# Substitutions in a minibinder against a Bacillota RNA polymerase sigma factor

The target was an RNA polymerase sigma factor from Bacillota, possibly a single domain of it.

Target sequence: MKDLEEFYNAHYKGLYAYCVTLTRNRADAEDLAAETMYRAIRHADKFRGDCKVGTWLCSIARNLFLTQEKKRRRPPPLPEPPEELFLNSDKEDVKEILLSMNALEEPYRGVFLLRTVGGAEYGEIAKIYQKSESWARVAYHRARLKIIEKMEESRHE

Starting minibinder: MLSISERIAELRAEREEIREEIRRLRRAARRDPDAPMPWIKALLALYVVDSELESLYYNPDSSDADRAEVASILRQ

Predicted structure:
Amino acid sequence: MKDLEEFYNAHYKGLYAYCVTLTRNRADAEDLAAETMYRAIRHADKFRGDCKVGTWLCSIARNLFLTQEKKRRRPPPLPEPPEELFLNSDKEDVKEILLSMNALEEPYRGVFLLRTVGGAEYGEIAKIYQKSESWARVAYHRARLKIIEKMEESRHE
Amino acid sequence: MLSISERIAELRAEREEIREEIRRLRRAARRDPDAPMPWIKALLALYVVDSELESLYYNPDSSDADRAEVASILRQ
Repeated sequence: MKDLEEFYNAHYKGLYAYCVTLTRNRADAEDLAAETMYRAIRHADKFRGDCKVGTWLCSIARNLFLTQEKKRRRPPPLPEPPEELFLNSDKEDVKEILLSMNALEEPYRGVFLLRTVGGAEYGEIAKIYQKSESWARVAYHRARLKIIEKMEESRHE
Repeated sequence: MLSISERIAELRAEREEIREEIRRLRRAARRDPDAPMPWIKALLALYVVDSELESLYYNPDSSDADRAEVASILRQ
């Protein structure tokens, strides 16, 4: 039985997507996703099944990312995809979303990414942050409004 | 297991679907300030697909043809 390989294949793509948006650097995202998978496999007995496996993986990745940011020896994770490879209106909108997310402070950035990219339910987010479900709803709502406000400011300017 | 060129072809198709969705949702987001999240999520999906294409561009196993194909996709 290939439980380990099946686990990797079932969850890596979603985890990678989350890590890419979190780090905004593909090499850092690959490293973060690999370390997250390694830790998840080593601590599989700690998964209690009260959230989706994907949400659990994203929480591990987020905690690792925050720890690595404190010890960071690399440039800030703001680099955009190289503009030389493509130019179009979608690229400008992507750049603005990434900049708007980077401008969010914690916990709003983390809650936003868990919800929009990680697919986490509010109850799952609440457990990760050791807060109430209503707190998670309010935090996400505020994060969403801040992102939308930033996007609208860019279009006026 | 997909070859690099087969993966690039999958990402090209996925990218085009996402771009069509972005165009549709952009009009909706402009008219309704409370409905931009589907458009934002589609933009993030495009970023993820393009990030994987870039990874394949720099993959040491990629051929010159593979790299040219990725560059062609990302210019669109």

All structures and binding effects described here were predicted by computation, and none was measured.

## Round 1: I to M at position 40

Changing I to M at position 40 was predicted to diminish binding sharply. In the binder's second helix, I40 had rested against the target's I97, but with methionine the complex could not be modelled with confidence. Both residues are hydrophobic, so the site may have depended on isoleucine's compact, branched shape. The starting sequence remained the working design.

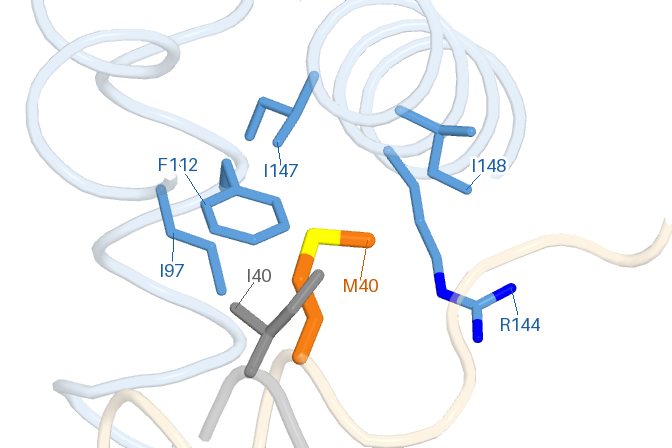
I to M at position 40 near the target's I97, F112 and I147, with the old side chain gray, the new one orange and target residues blue. Each close-up shows one of several predicted models, with close polar atoms joined by dashes; the text goes by what most predictions agree on, which may be fewer bonds.

## Round 2: I to V at position 22

With I to V at position 22, predicted affinity was higher. Either side chain, in the first helix, only grazed the target's D90. Elsewhere, the binder's S51 and S55 settled against the target's Y16 and R26, and its E52 formed a salt bridge with K13, while its E54 and L74 left L85. Nothing at position 22 itself explained the gain. This became the working design.

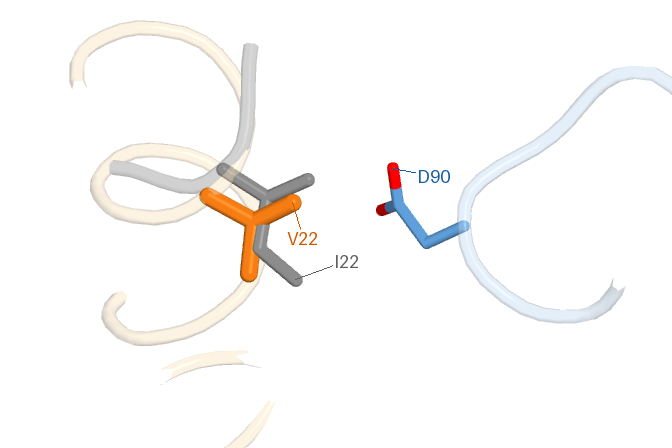
I to V at position 22, beside the target's D90.

## Round 3: W to N at position 39 and E to I at position 52

Together, W to N at position 39 and E to I at position 52 greatly reduced predicted binding. In the second helix, W39 had lain against the target's D93 and M151, while E52 had paired with K13 and leaned on Y16. The variant had no reliable placement on the target. Asparagine lacks tryptophan's broad surface and isoleucine cannot form a salt bridge, so either could have been responsible. Neither was kept.

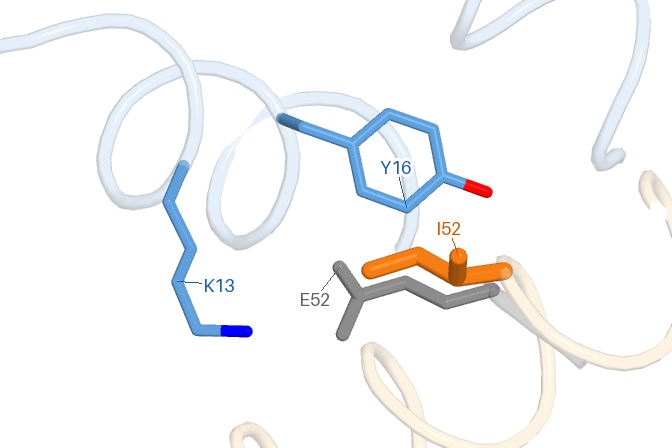
E to I at position 52 with the target's K13 and Y16, the variant overlaid on the earlier design's pose.

## Round 4: L to A at position 43

Predicted affinity was far lower after L to A at position 43. From the second helix, leucine had reached the target's D93, V94 and I97, whereas alanine touched only the last two. The binder's R23 gained a salt bridge to D90, and its E52 lost the one to K13. The short methyl group probably left a hydrophobic site underfilled, and leucine stayed.

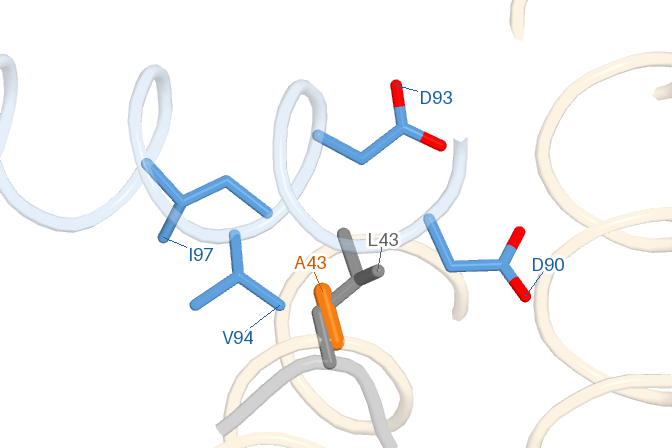
L to A at position 43, with the target's D93, V94 and I97.

## Round 5: R to W at position 7 and W to H at position 39

The pairing of R to W at position 7 with W to H at position 39 was predicted to weaken binding severely, and was discarded. R7, in the first helix, had sat near the target's similarly charged K13, but removing that possible repulsion came with no dependable model of the complex. Histidine is smaller and more polar than the tryptophan that had covered D93 and M151. The shared loss in rounds 3 and 5 pointed toward W39, although neither isolated it.

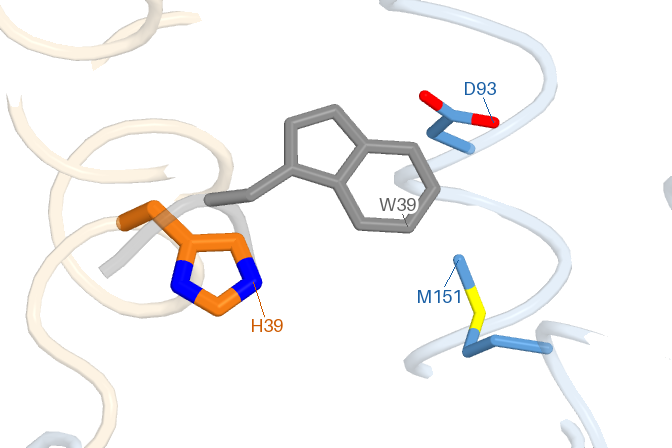
W to H at position 39, with the target's D93 and M151.

## Round 6: E to D at position 14

E to D at position 14 left predicted binding essentially unchanged. The shorter acid preserved the first helix's salt bridge to the target's K13, suggesting that either length would serve. The binder's W39 picked up the target's R155, and its E52 lost the bridge to K13. The working design kept E14.

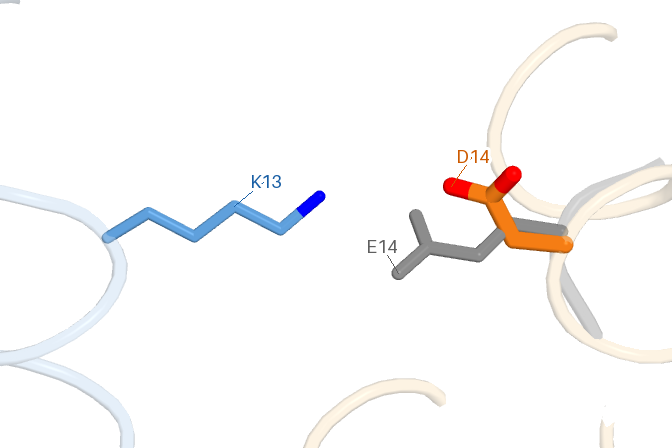
E to D at position 14, facing the target's K13.

## Round 7: K to T at position 41

A large drop in predicted affinity followed K to T at position 41. Both residues merely brushed the target's T116. The binder's E52 again lost its bridge to K13, but that had been harmless in round 6, so the contacts did not explain the result. Threonine's poorer fit to helices may have unsettled the second helix. Lysine was retained.

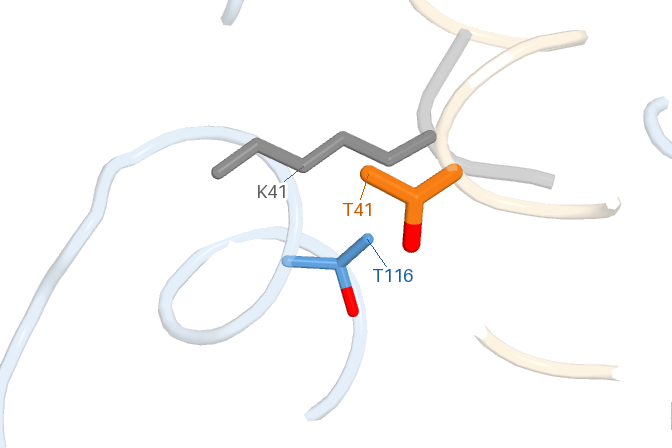
K to T at position 41, near the target's T116.

## Round 8: R to E at position 19 and R to M at position 26

Predicted binding was much reduced by R to E at position 19 combined with R to M at position 26. Both of these first-helix arginines had formed salt bridges with the target's D90, and the binder's R26 had also reached D93. No trustworthy binding arrangement emerged for the variant. Reversing one charge and removing the other plausibly spoiled the match to this acidic patch, though their shares could not be separated. Both arginines stayed.

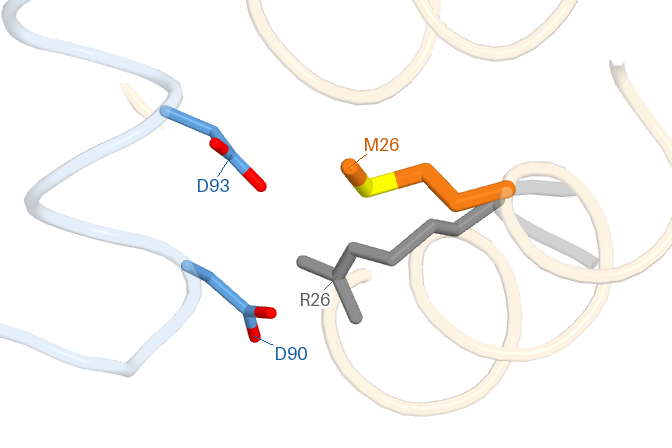
R to M at position 26 with the target's D90 and D93, the variant overlaid on the earlier design's pose.

## Round 9: L to K at position 11 and P to V at position 36

L to K at position 11, made alongside P to V at position 36, was predicted to boost binding. L11, in the first helix, had no consistent target partner, and lysine placed a positive charge near the target's K13, hardly an obvious benefit. Early in the second helix, valine rested on the target's I148 as proline had, while the binder's M37 gained I148 and W39 gained R155. Replacing the rigid proline may have let this end of the helix seat better, but neither substitution was tested alone. Both entered the working design.

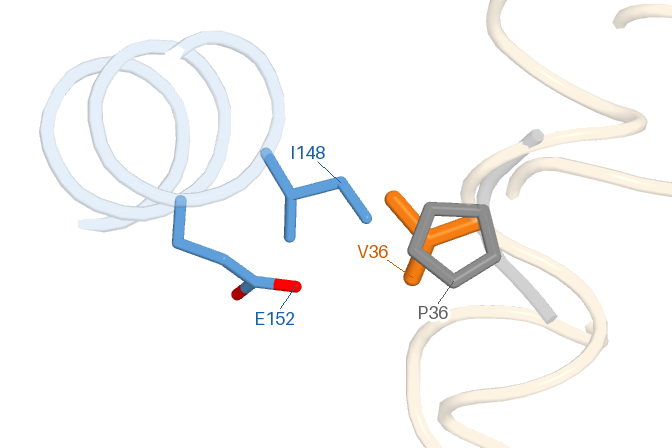
P to V at position 36, with the target's I148 and E152.

## Round 10: V to I at position 22

Predicted binding was improved by V to I at position 22, which was carried forward. This reversed round 2, and again both residues only skimmed the target's D90. The preference may have depended on the new residues at 11 and 36, or reflected variability in the predictions; the contacts offered no explanation.

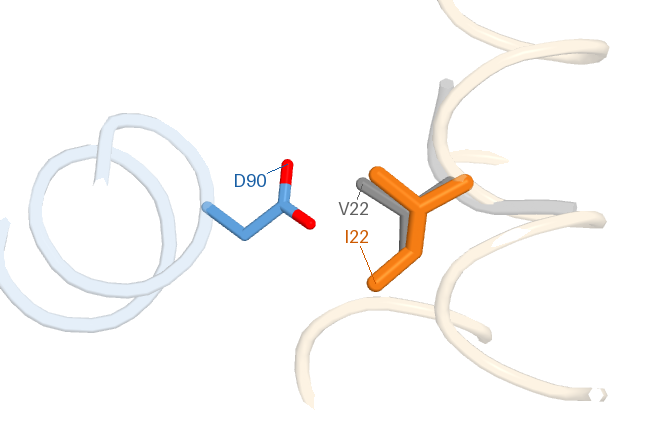
V to I at position 22, beside the target's D90.

## Round 11: R to K at position 19 and L to F at position 44

With R to K at position 19 and L to F at position 44, predicted affinity was lower. Lysine gave up arginine's salt bridge and only grazed the target's N88 and D90. In the second helix, L44 had touched I97, whereas phenylalanine also reached T21, M101, F112, T116 and V117. The binder's Y47 lost T21, and its E52 regained the bridge to K13. The missing D90 bridge or crowding by the ring could each have outweighed the wider packing. The pair was dropped.

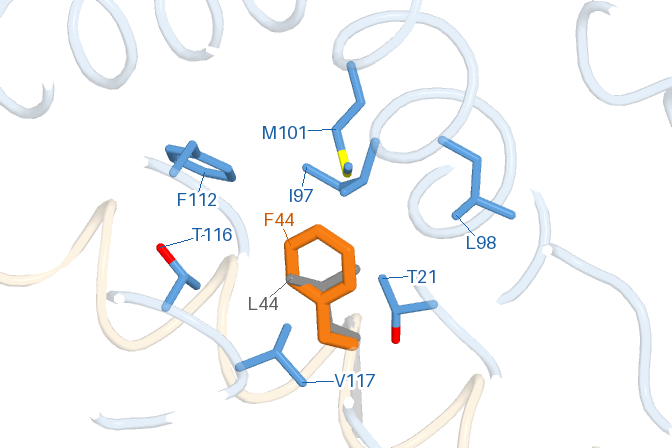
L to F at position 44, among the target's T21, I97, M101, F112, T116 and V117.

## Round 12: Y to I at position 47

Y to I at position 47 was predicted to diminish binding greatly. From the second helix, tyrosine had spanned the target's V20 and T21 on one side and V94 and L98 on the other. Isoleucine held only the latter pair, the binder shifted, and its L44 and L46 came away from I97 and V94. The long aromatic side chain seemed necessary to bridge these two target helices, and it stayed.

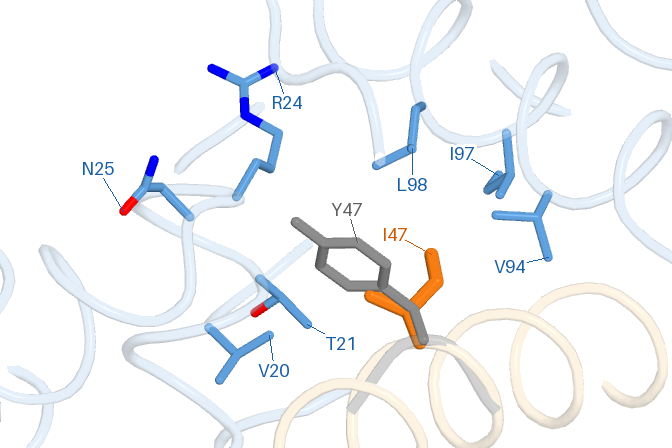
Y to I at position 47, with the target's V20, T21, V94 and L98.

## Round 13: I to V at position 22 and L to Y at position 43

Combining I to V at position 22 with L to Y at position 43 left predicted affinity far lower. Valine lost even the glancing contact with the target's D90. Tyrosine kept leucine's partners, added D90 and hydrogen-bonded to D93, but the binder's W39 lost its hold on D93. The ring may have been too bulky, although valine had also been disfavored in round 10 and could have contributed. Neither was adopted.

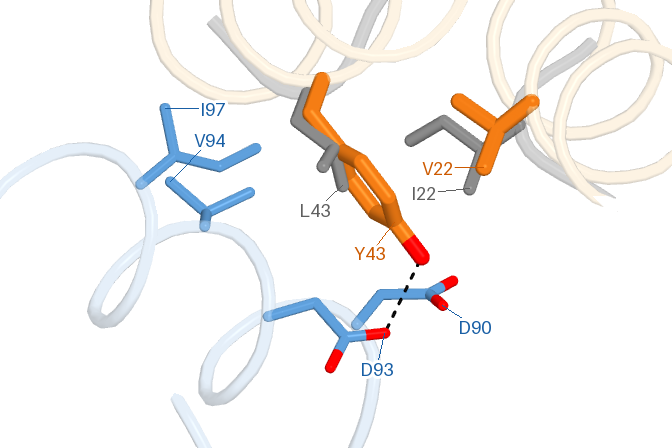
L to Y at position 43 and I to V at position 22, with the target's D90, D93, V94 and I97.

## Round 14: L to Y at position 74

L to Y at position 74, in the third helix, reduced predicted binding. A backbone hydrogen bond to the target's K91 gave way to packing against L85 and F86, and the binder's Q76 lost its backbone bond to N88. New contacts elsewhere included a salt bridge from the binder's E54 to the target's R26. The ring may have pulled the binder's tail out of a more useful position, and leucine was kept.

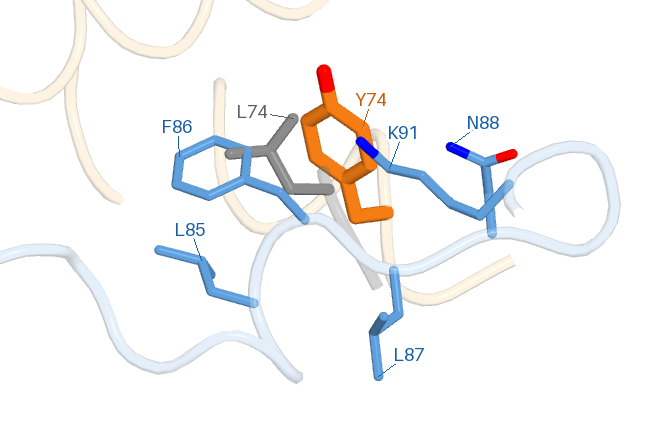
L to Y at position 74, with the target's L85, F86, N88 and K91.

## Round 15: I to F at position 40

Predicted affinity fell with I to F at position 40. The ring extended beyond the target's I97 to M101, F112, I147 and M151, and the binder's L44 gained M101, while its S55 left the target's R26. As with methionine, a longer hydrophobic residue did not help, suggesting that fit mattered more than reach. Isoleucine remained.

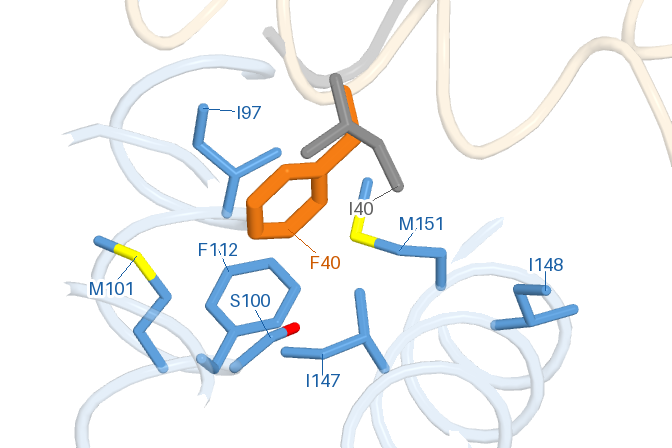
I to F at position 40, among the target's I97, M101, F112, I147 and M151.

## Round 16: L to E at position 43

L to E at position 43 brought a steep loss of predicted binding. Leucine had nestled against the target's D93, V94 and I97, whereas the glutamate variant could not be placed with any certainty. Burying a negative charge against hydrophobic residues and beside an aspartate was probably costly. The working design was unchanged.

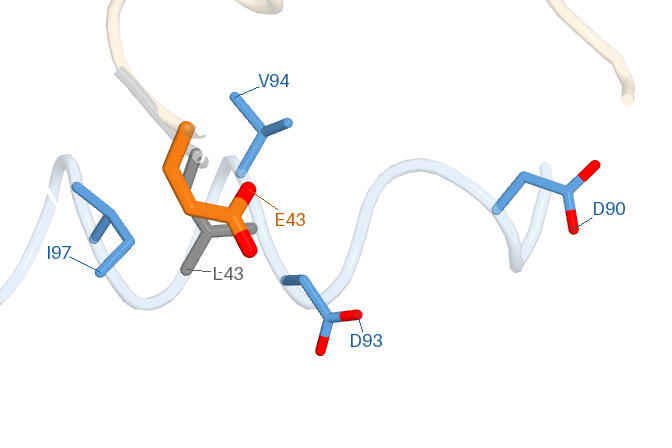
L to E at position 43, with the target's D90, D93, V94 and I97.

## The resulting design

The best design was the one from round 10: MLSISERIAEKRAEREEIREEIRRLRRAARRDPDAVMPWIKALLALYVVDSELESLYYNPDSSDADRAEVASILRQ

It differed from the start only by L to K at position 11 and P to V at position 36. Its predicted affinity was much higher, and its interface was modelled with confidence.

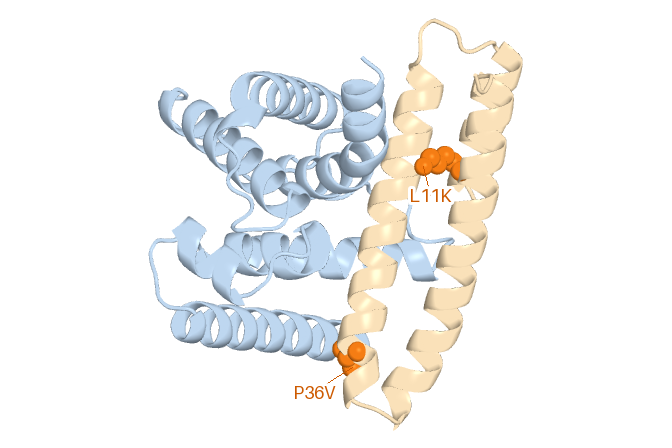
The final complex, with the target pale blue, the binder pale orange and side chains that differ from the start as orange spheres.

## What the predictions favored for this target

The predictions favored a closely fitted hydrophobic face on the binder's second helix: compact I40 and medium-sized L43 against the target's I97, aromatic Y47 reaching from V20 and T21 to V94 and L98, and probably a broad W39 over D93 and M151. On the first helix, they favored arginines at 19 and 26 facing the target's D90 and D93, while either acid at 14 suited K13. K11 and V36 were supported only as a pair, and K41 and L74 were best left alone.

The changes to avoid were shrinking or charging position 43, shortening position 47 and stripping the positive charges that faced the acidic patch. Larger rings at 40, 43, 44 and 74 all touched more of the target, yet every variant carrying one had lower predicted affinity.